# Nanobody substitutions against a Flavobacteriales glyoxalase

The target is a glyoxalase from Flavobacteriales: MTSKIELRENLNIEISESVTAEELFQNTVLRPVIKLQNDVFMTHFFHYLNNMKINWESFSSEKRNTFIENSFQKDNILKNTYIGMVIGMMDAEELQIYYKENKMFNKRIINMITERLKSQIVK

The starting nanobody, numbered sequentially along its chain, is: QLQLVESGGGLVQAGGSMRLSCAASGSISPKVMGWHRQAPGKQRELVAAIAKLGTYYDDSVKGRFTISRDNTKNTVYLQMNSLKVEDTAVYYCARLTIDGSKIGAYWGQGTQVTVSS

Modelled complex:
């Protein structure tokens, strides 16, 4: 069945945007998914610490922050696992949007997850 | 093809409240829906958007405006509280799309909101 969506006028009205398309996607899709997945992110990270035999209790707050930052900067398996846990919550239309700018969205995803973990497990 | 009809606008005193409604001719789930506004002499701006899982608000309305929807009625709402004179504008309901770096919109005809001091 052919869609009739092409028959509608394409209204490219110039708009004074206080938000970019990327920020709109981030706020309507990425942030809500990251909030939803919080318990999954926490569970995985403590499993990650256990596998690395990290004595987390002995770390200072500064060392905990640095460890989280370095892990997400340098460990591609960790990064890709967390990105997968986010994009796996998207429907197909959202995923198509994501793939058009996935390198940029991946940076945003990792930054948001890193800050979220630091805020919860460094204290 | 999705037709959008706004209602609920009018005159209200500053500090007051108003609820806008947007009736859609078809299903709005899982579409991204939004409210834009255009004040006299200004460009149209996005005020709030609602997606499947999340919402967006312009900083100027955070804490005062709430976007919501009823998918069974194909209706989007904008609850506006603590209204200010600068909220005076024509408010447009929209179906929003994202295509790369651009936000596309399909508009309703708009409803006037006037906030008197």
């Amino acid at each position: 069945m052919t869609s009739k969506i092409e028959l509608r006028e394409n209204l490219n009205i110039e708009i004074s945007e206080s938000v970019t398309a990327e920020e709109l996607f981030q706020n309507t899709v990425l942030r809500p998914v990251i909030k939803l997945q919080n318990d999954v992110f926490m569970t995985h990270f403590f499993h990650y610490l256990n596998n690395m035999k990290i004595n987390w209790e002995s770390f200072s707050s500064e060392k905990r922050n640095t460890f989280i930052e370095n892990s997400f900067q340098k460990d591609n398996i960790l990064k890709n696992t967390y990105i997968g846990m986010v994009i796996g919550m998207m429907d197909a239309e959202e995923l198509q949007i994501y793939y058009k700018e996935n390198k940029m969205f991946n940076k945003r995803i990792i930054n948001m997850i890193t800050e979220r973990l630091k805020s919860q497990i460094v204290k | 093809q999705l037709q959008l009809v706004e209602s609920g606008g009018g005159l209200v005193q500053a500090g007051g409240s108003m609820r806008l409604s947007c009736a859609a001719s078809g299903s709005i789930s899982p579409k991204v829906m939004g409210w834009h506004r255009q004040a006299p002499g200004k460009q149209r701006e996005l005020v709030a958007a609602i997606a499947k899982l999340g919402t967006y608000y312009d900083d100027s309305v955070k804490g005062r405006f709430t976007i919501s929807r009823d998918n069974t009625k194909n209706t989007v709402y904008l609850q506006m509280n603590s209204l200010k004179v600068e909220d005076t504008a024509v408010y447009y309901c929209a179906r929003l799309t994202i295509d790369g770096s651009k936000i596309g919109a399909y508009w309703g005809q708009g409803t006037q909101v006037t906030v008197s001091s």

All structures, and all gains or losses in binding, are computed rather than measured.

1. What does p.Ala49Met do in the nanobody's CDR2? The variant is predicted to bind far worse than the starting design, which remains the current lead. Ala49 only grazes target Leu24, and with methionine there the binder cannot be placed reliably. The longer side chain may simply lack room.

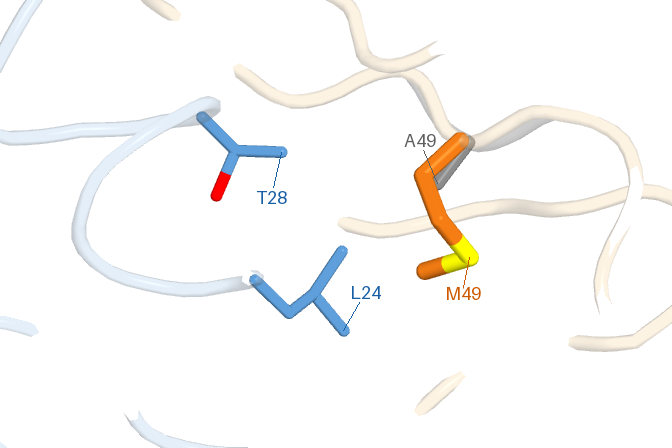
The p.Ala49Met variant is laid onto the earlier pose, with the old side chain gray, the new one orange and target Leu24 and Thr28 blue. Each close-up shows one of several predicted models, with close polar atoms joined by dashes; some don't hold up in repeat predictions, and the text doesn't count them.

2. How does p.Tyr56Ser, also in CDR2, fare? Predicted binding is far worse, so tyrosine stays. Tyr56 rests against target Val19, Leu24 and Asn27, whereas the serine variant yields no trustworthy model of the complex. Serine is probably too small to cover this partly hydrophobic patch.

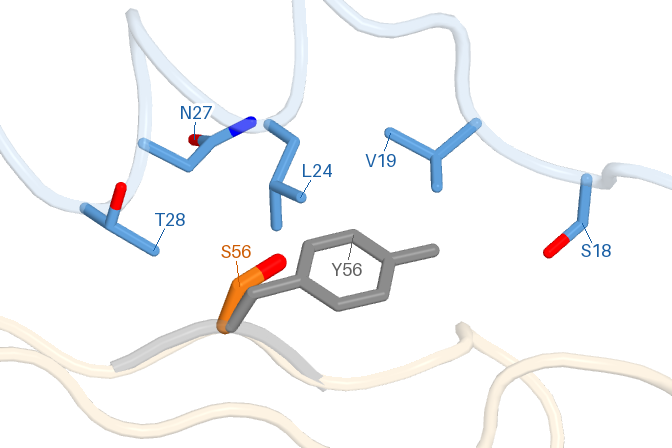
The p.Tyr56Ser variant is laid onto the earlier pose beside target Val19, Leu24 and Asn27.

3. What follows from p.Val32Leu in CDR1? This variant is predicted to bind better and becomes the current lead. Valine has no lasting contact with the target, while the longer leucine reaches target Thr28. The pose also shifts: binder Leu46 meets target Leu24, binder Lys52 loses its salt bridge to target Asp91, and binder Tyr56 leaves target Asn27. The gain may reflect this reseating as well as the added reach.

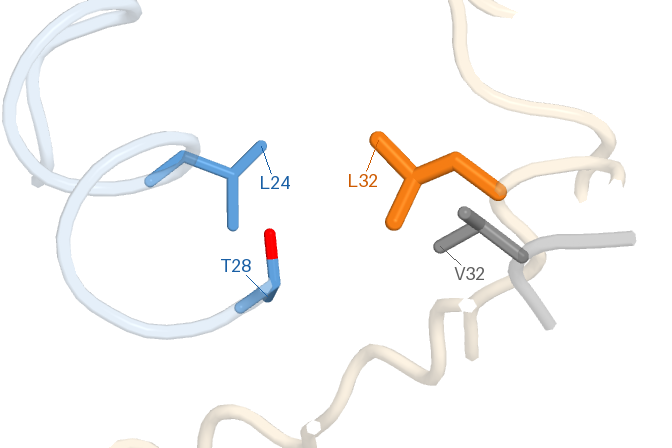
The p.Val32Leu substitution is shown with target Leu24 and Thr28.

4. What is the effect of p.Gly104Tyr in CDR3? Binding is predicted to be better, and the substitution joins Leu32 in the current lead. Where glycine makes no consistent contact, tyrosine lies along target Asn12, Ile13 and Glu14. Binder Lys102 now meets target Glu14, and binder Ile103 gains a backbone hydrogen bond with target Ile15 while losing touch with target Leu24. A side chain here may help settle CDR3 against this target loop.

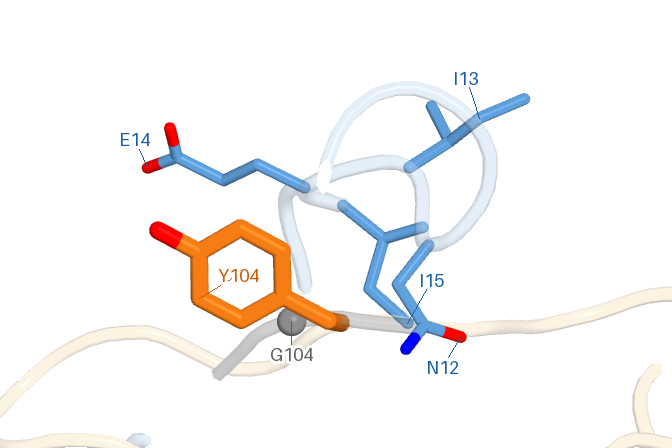
The p.Gly104Tyr substitution appears beside target Asn12, Ile13, Glu14 and Ile15.

5. How does the design respond to p.Gly54Ile in CDR2? It is predicted to bind far worse, and glycine is kept. Gly54 forms a backbone-to-backbone hydrogen bond with target Thr28, but the isoleucine variant finds no dependable binding position. A bulky, branched residue probably obstructs this close approach or disfavors the loop shape that glycine allows.

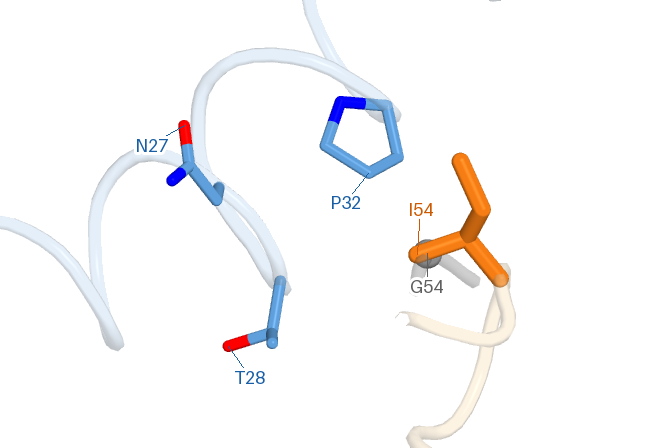
The p.Gly54Ile substitution is shown with target Asn27, Thr28 and Pro32.

6. What happens with p.Ser101Asn in CDR3? Predicted binding is about the same, and the current lead stands. Serine brushes target Ala21, Glu22 and Glu101, and asparagine brushes Ala21 and Glu101. Neither polar side chain seems to contribute much.

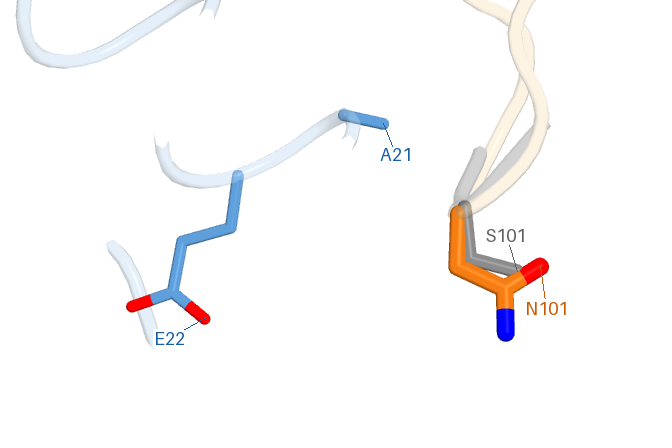
Target Ala21 and Glu22 are drawn beside p.Ser101Asn.

7. What does p.Ile103Asn do in CDR3? The variant is predicted to bind far worse and is dropped. Isoleucine sits against target Ile15, Glu17 and Ala21. Asparagine keeps the backbone bond to Ile15 and the contacts with Ile15 and Ala21, loses Glu17, and adds a hydrogen bond to the backbone of target Val19. That extra bond apparently cannot make up for placing a polar amide against nonpolar side chains.

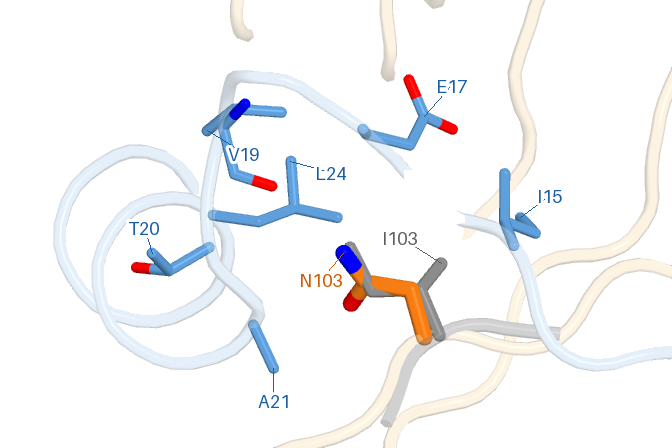
The p.Ile103Asn substitution is shown among target Ile15, Glu17, Val19 and Ala21.

8. How does p.Tyr104Leu compare with the current lead? It is predicted to bind about equally well, and Tyr104 stays. Of tyrosine's target partners Asn12, Ile13 and Glu14, leucine retains only Glu14. Binder Ile103 regains its contact with target Leu24, which may offset the loss.

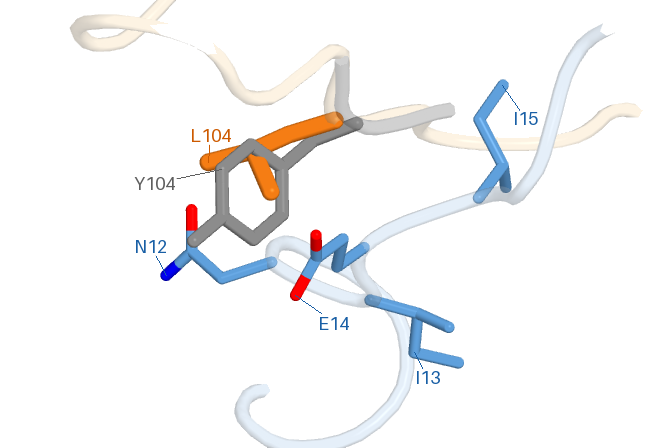
The p.Tyr104Leu substitution appears with target Asn12, Ile13, Glu14 and Ile15.

9. What comes of p.Lys52Arg in CDR2? The variant is predicted to bind better and takes over as the current lead. In the preceding lead, lysine only skims target Met89, Met90, Asp91 and Glu94. Arginine lies against Asp91, forms salt bridges with Asp91 and Glu94, and hydrogen-bonds to the Met89 backbone. Binder Leu53 also gains contact with target Leu36. Since the charge is unchanged, the advantage probably comes from arginine's broad guanidinium group, which can engage several acceptors at once.

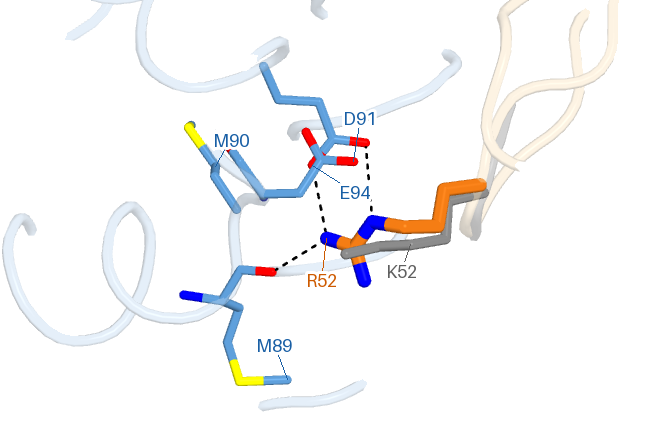
The p.Lys52Arg substitution is shown with target Met89, Met90, Asp91 and Glu94.

10. What does p.Ile103Asn do with Arg52 in place? Predicted binding is again far worse, so isoleucine remains. Ile103 nestles against target Ile15 and Ala21 and bonds to the Ile15 backbone, whereas asparagine now keeps only a faint contact with Ala21. Both tests suggest that this spot needs a hydrophobic side chain.

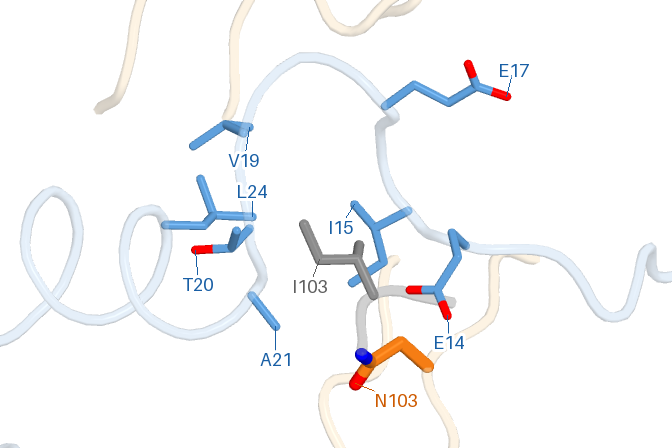
Target Ile15, Val19, Ala21 and Leu24 are drawn around p.Ile103Asn.

11. How does p.Ser101Gly fare? Predicted binding hardly changes, and the substitution is not carried forward. Glycine has the same marginal contacts as serine with target Ala21, Glu22 and Glu101, suggesting that the serine hydroxyl is dispensable.

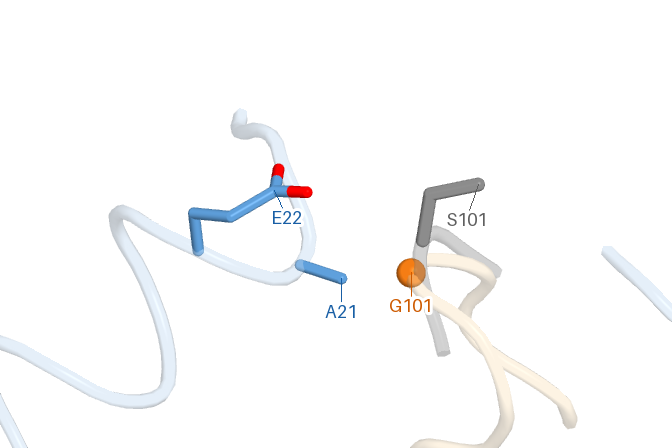
The p.Ser101Gly substitution is shown with target Ala21 and Glu22.

12. What is the effect of p.Arg52His? This variant is predicted to bind worse, and arginine is retained. The salt bridges to target Asp91 and Glu94 and the bond to target Met89 give way to a light touch on Glu94. Binder Leu53 loses target Leu36, although binder Pro30 gains contact with target Asp91. Histidine, shorter and mostly uncharged, seems a poorer match for this acidic patch.

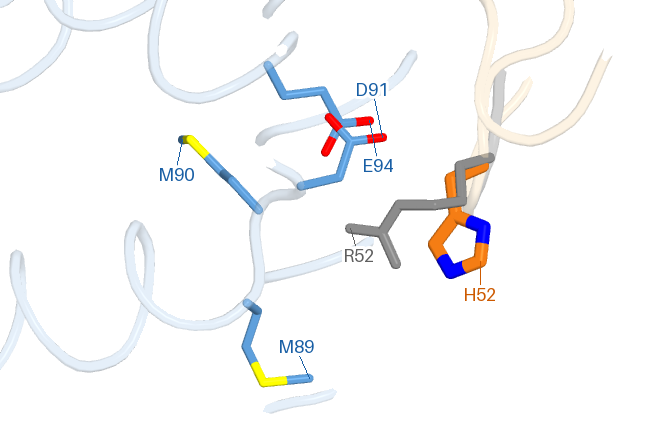
The p.Arg52His substitution appears beside target Met89, Asp91 and Glu94.

13. What follows from p.Ser101Thr? The variant is predicted to bind much like the current lead, which keeps serine. Threonine makes firmer contact with target Glu101, and binder Leu46 picks up target Val19. Added contacts evidently need not improve predicted binding.

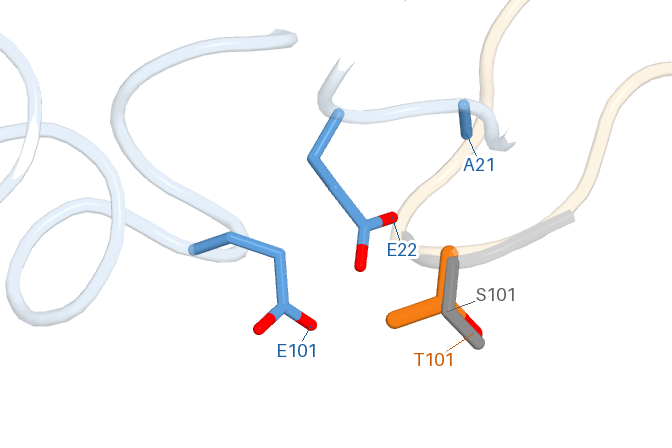
The p.Ser101Thr substitution is shown with target Ala21, Glu22 and Glu101.

14. What happens with p.Tyr106His in CDR3? Predicted binding stays about level, and the current lead is unchanged. Tyrosine leans on target Asn10 and hydrogen-bonds to it, while histidine merely grazes target Leu11 and Asn12. The Asn10 interaction may be worth little, as often happens when water competes for polar groups.

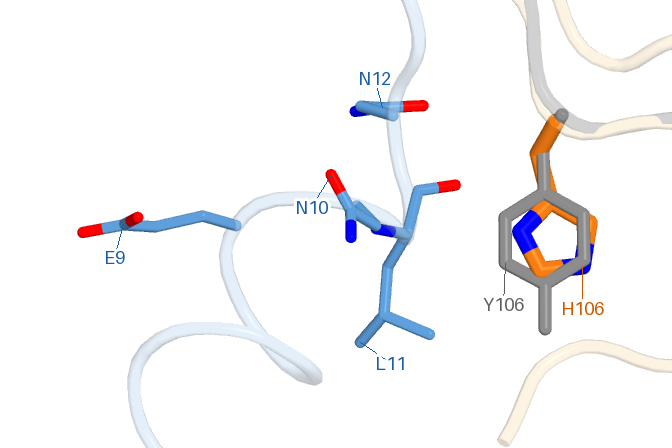
Target Glu9, Asn10, Leu11 and Asn12 are drawn beside p.Tyr106His.

15. How does the design respond to p.Arg52Glu? It is predicted to bind worse, so Arg52 stays. Glutamate loses arginine's salt bridges and its bond to the target backbone, and scarcely reaches target Asp91. Binder Pro30 and Leu32 gain contacts with target Asp91 and Leu24, respectively, while binder Leu53 loses target Leu36. Charge repulsion may contribute, but histidine's similar result points to the loss of arginine's interactions.

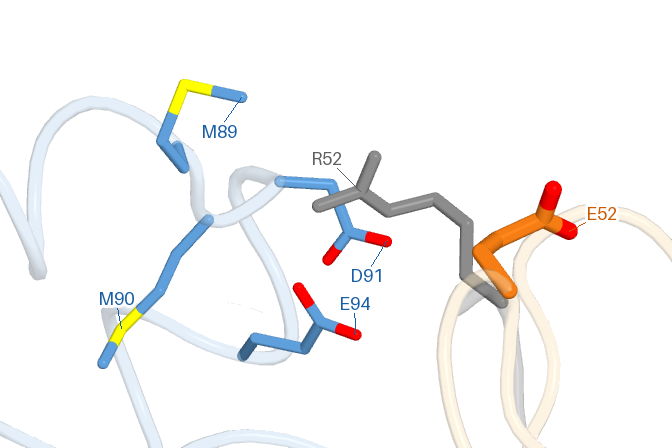
The p.Arg52Glu substitution is shown with target Met89, Asp91 and Glu94.

16. What does p.Tyr104Phe do? Binding is predicted to be far worse, and tyrosine is kept. Tyr104 lies against target Ile13 and Glu14, whereas the variant adopts a different pose with phenylalanine against target Glu17. Only a hydroxyl is removed, yet leucine also lacks it and is tolerated in an earlier lead. The contacts do not explain this difference.

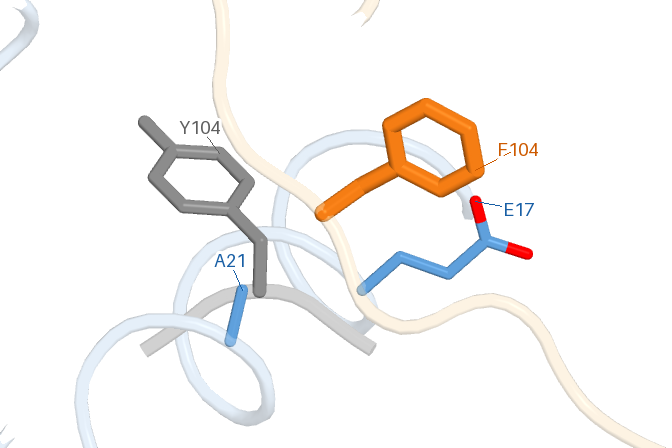
The p.Tyr104Phe substitution is shown with target Glu17 and Ala21, the old binder laid onto the new pose.

The best design overall is variant 9, carrying p.Val32Leu + p.Lys52Arg + p.Gly104Tyr. It is predicted to bind far better than the starting nanobody, and its interface is modelled with confidence.

Its sequence is: QLQLVESGGGLVQAGGSMRLSCAASGSISPKLMGWHRQAPGKQRELVAAIARLGTYYDDSVKGRFTISRDNTKNTVYLQMNSLKVEDTAVYYCARLTIDGSKIYAYWGQGTQVTVSS

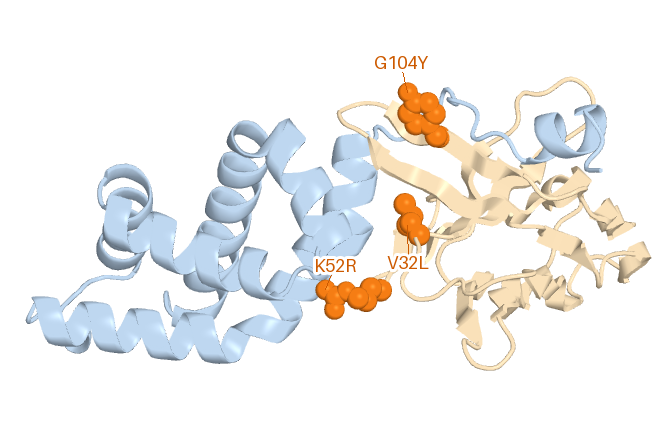
The whole final complex has the target in pale blue, the binder in pale orange and the side chains that differ from the start as orange spheres.

Against this target, the predictions favor a binder that combines nonpolar packing, backbone pairing and well-placed charge. Around target Val19, Leu24 and Thr28, they favor leucine at binder position 32, a large ring such as tyrosine at 56, and small residues at 49 and 54. Binder Ile98 extends the packing to target Phe25 and Ile97, though no variant tests it. Facing target Asp91 and Glu94, position 52 does best with arginine.

Along the target loop from Ile13 to Ile15, binder residues 103 and 105 supply backbone hydrogen bonds, and the predictions favor hydrophobic isoleucine at 103 with tyrosine or leucine at 104. Binder positions 101 and 106 tolerate the substitutions tried. The choices to avoid, for the sake of predicted binding, are methionine at 49, histidine or glutamate at 52, isoleucine at 54, serine at 56, asparagine at 103 and phenylalanine at 104.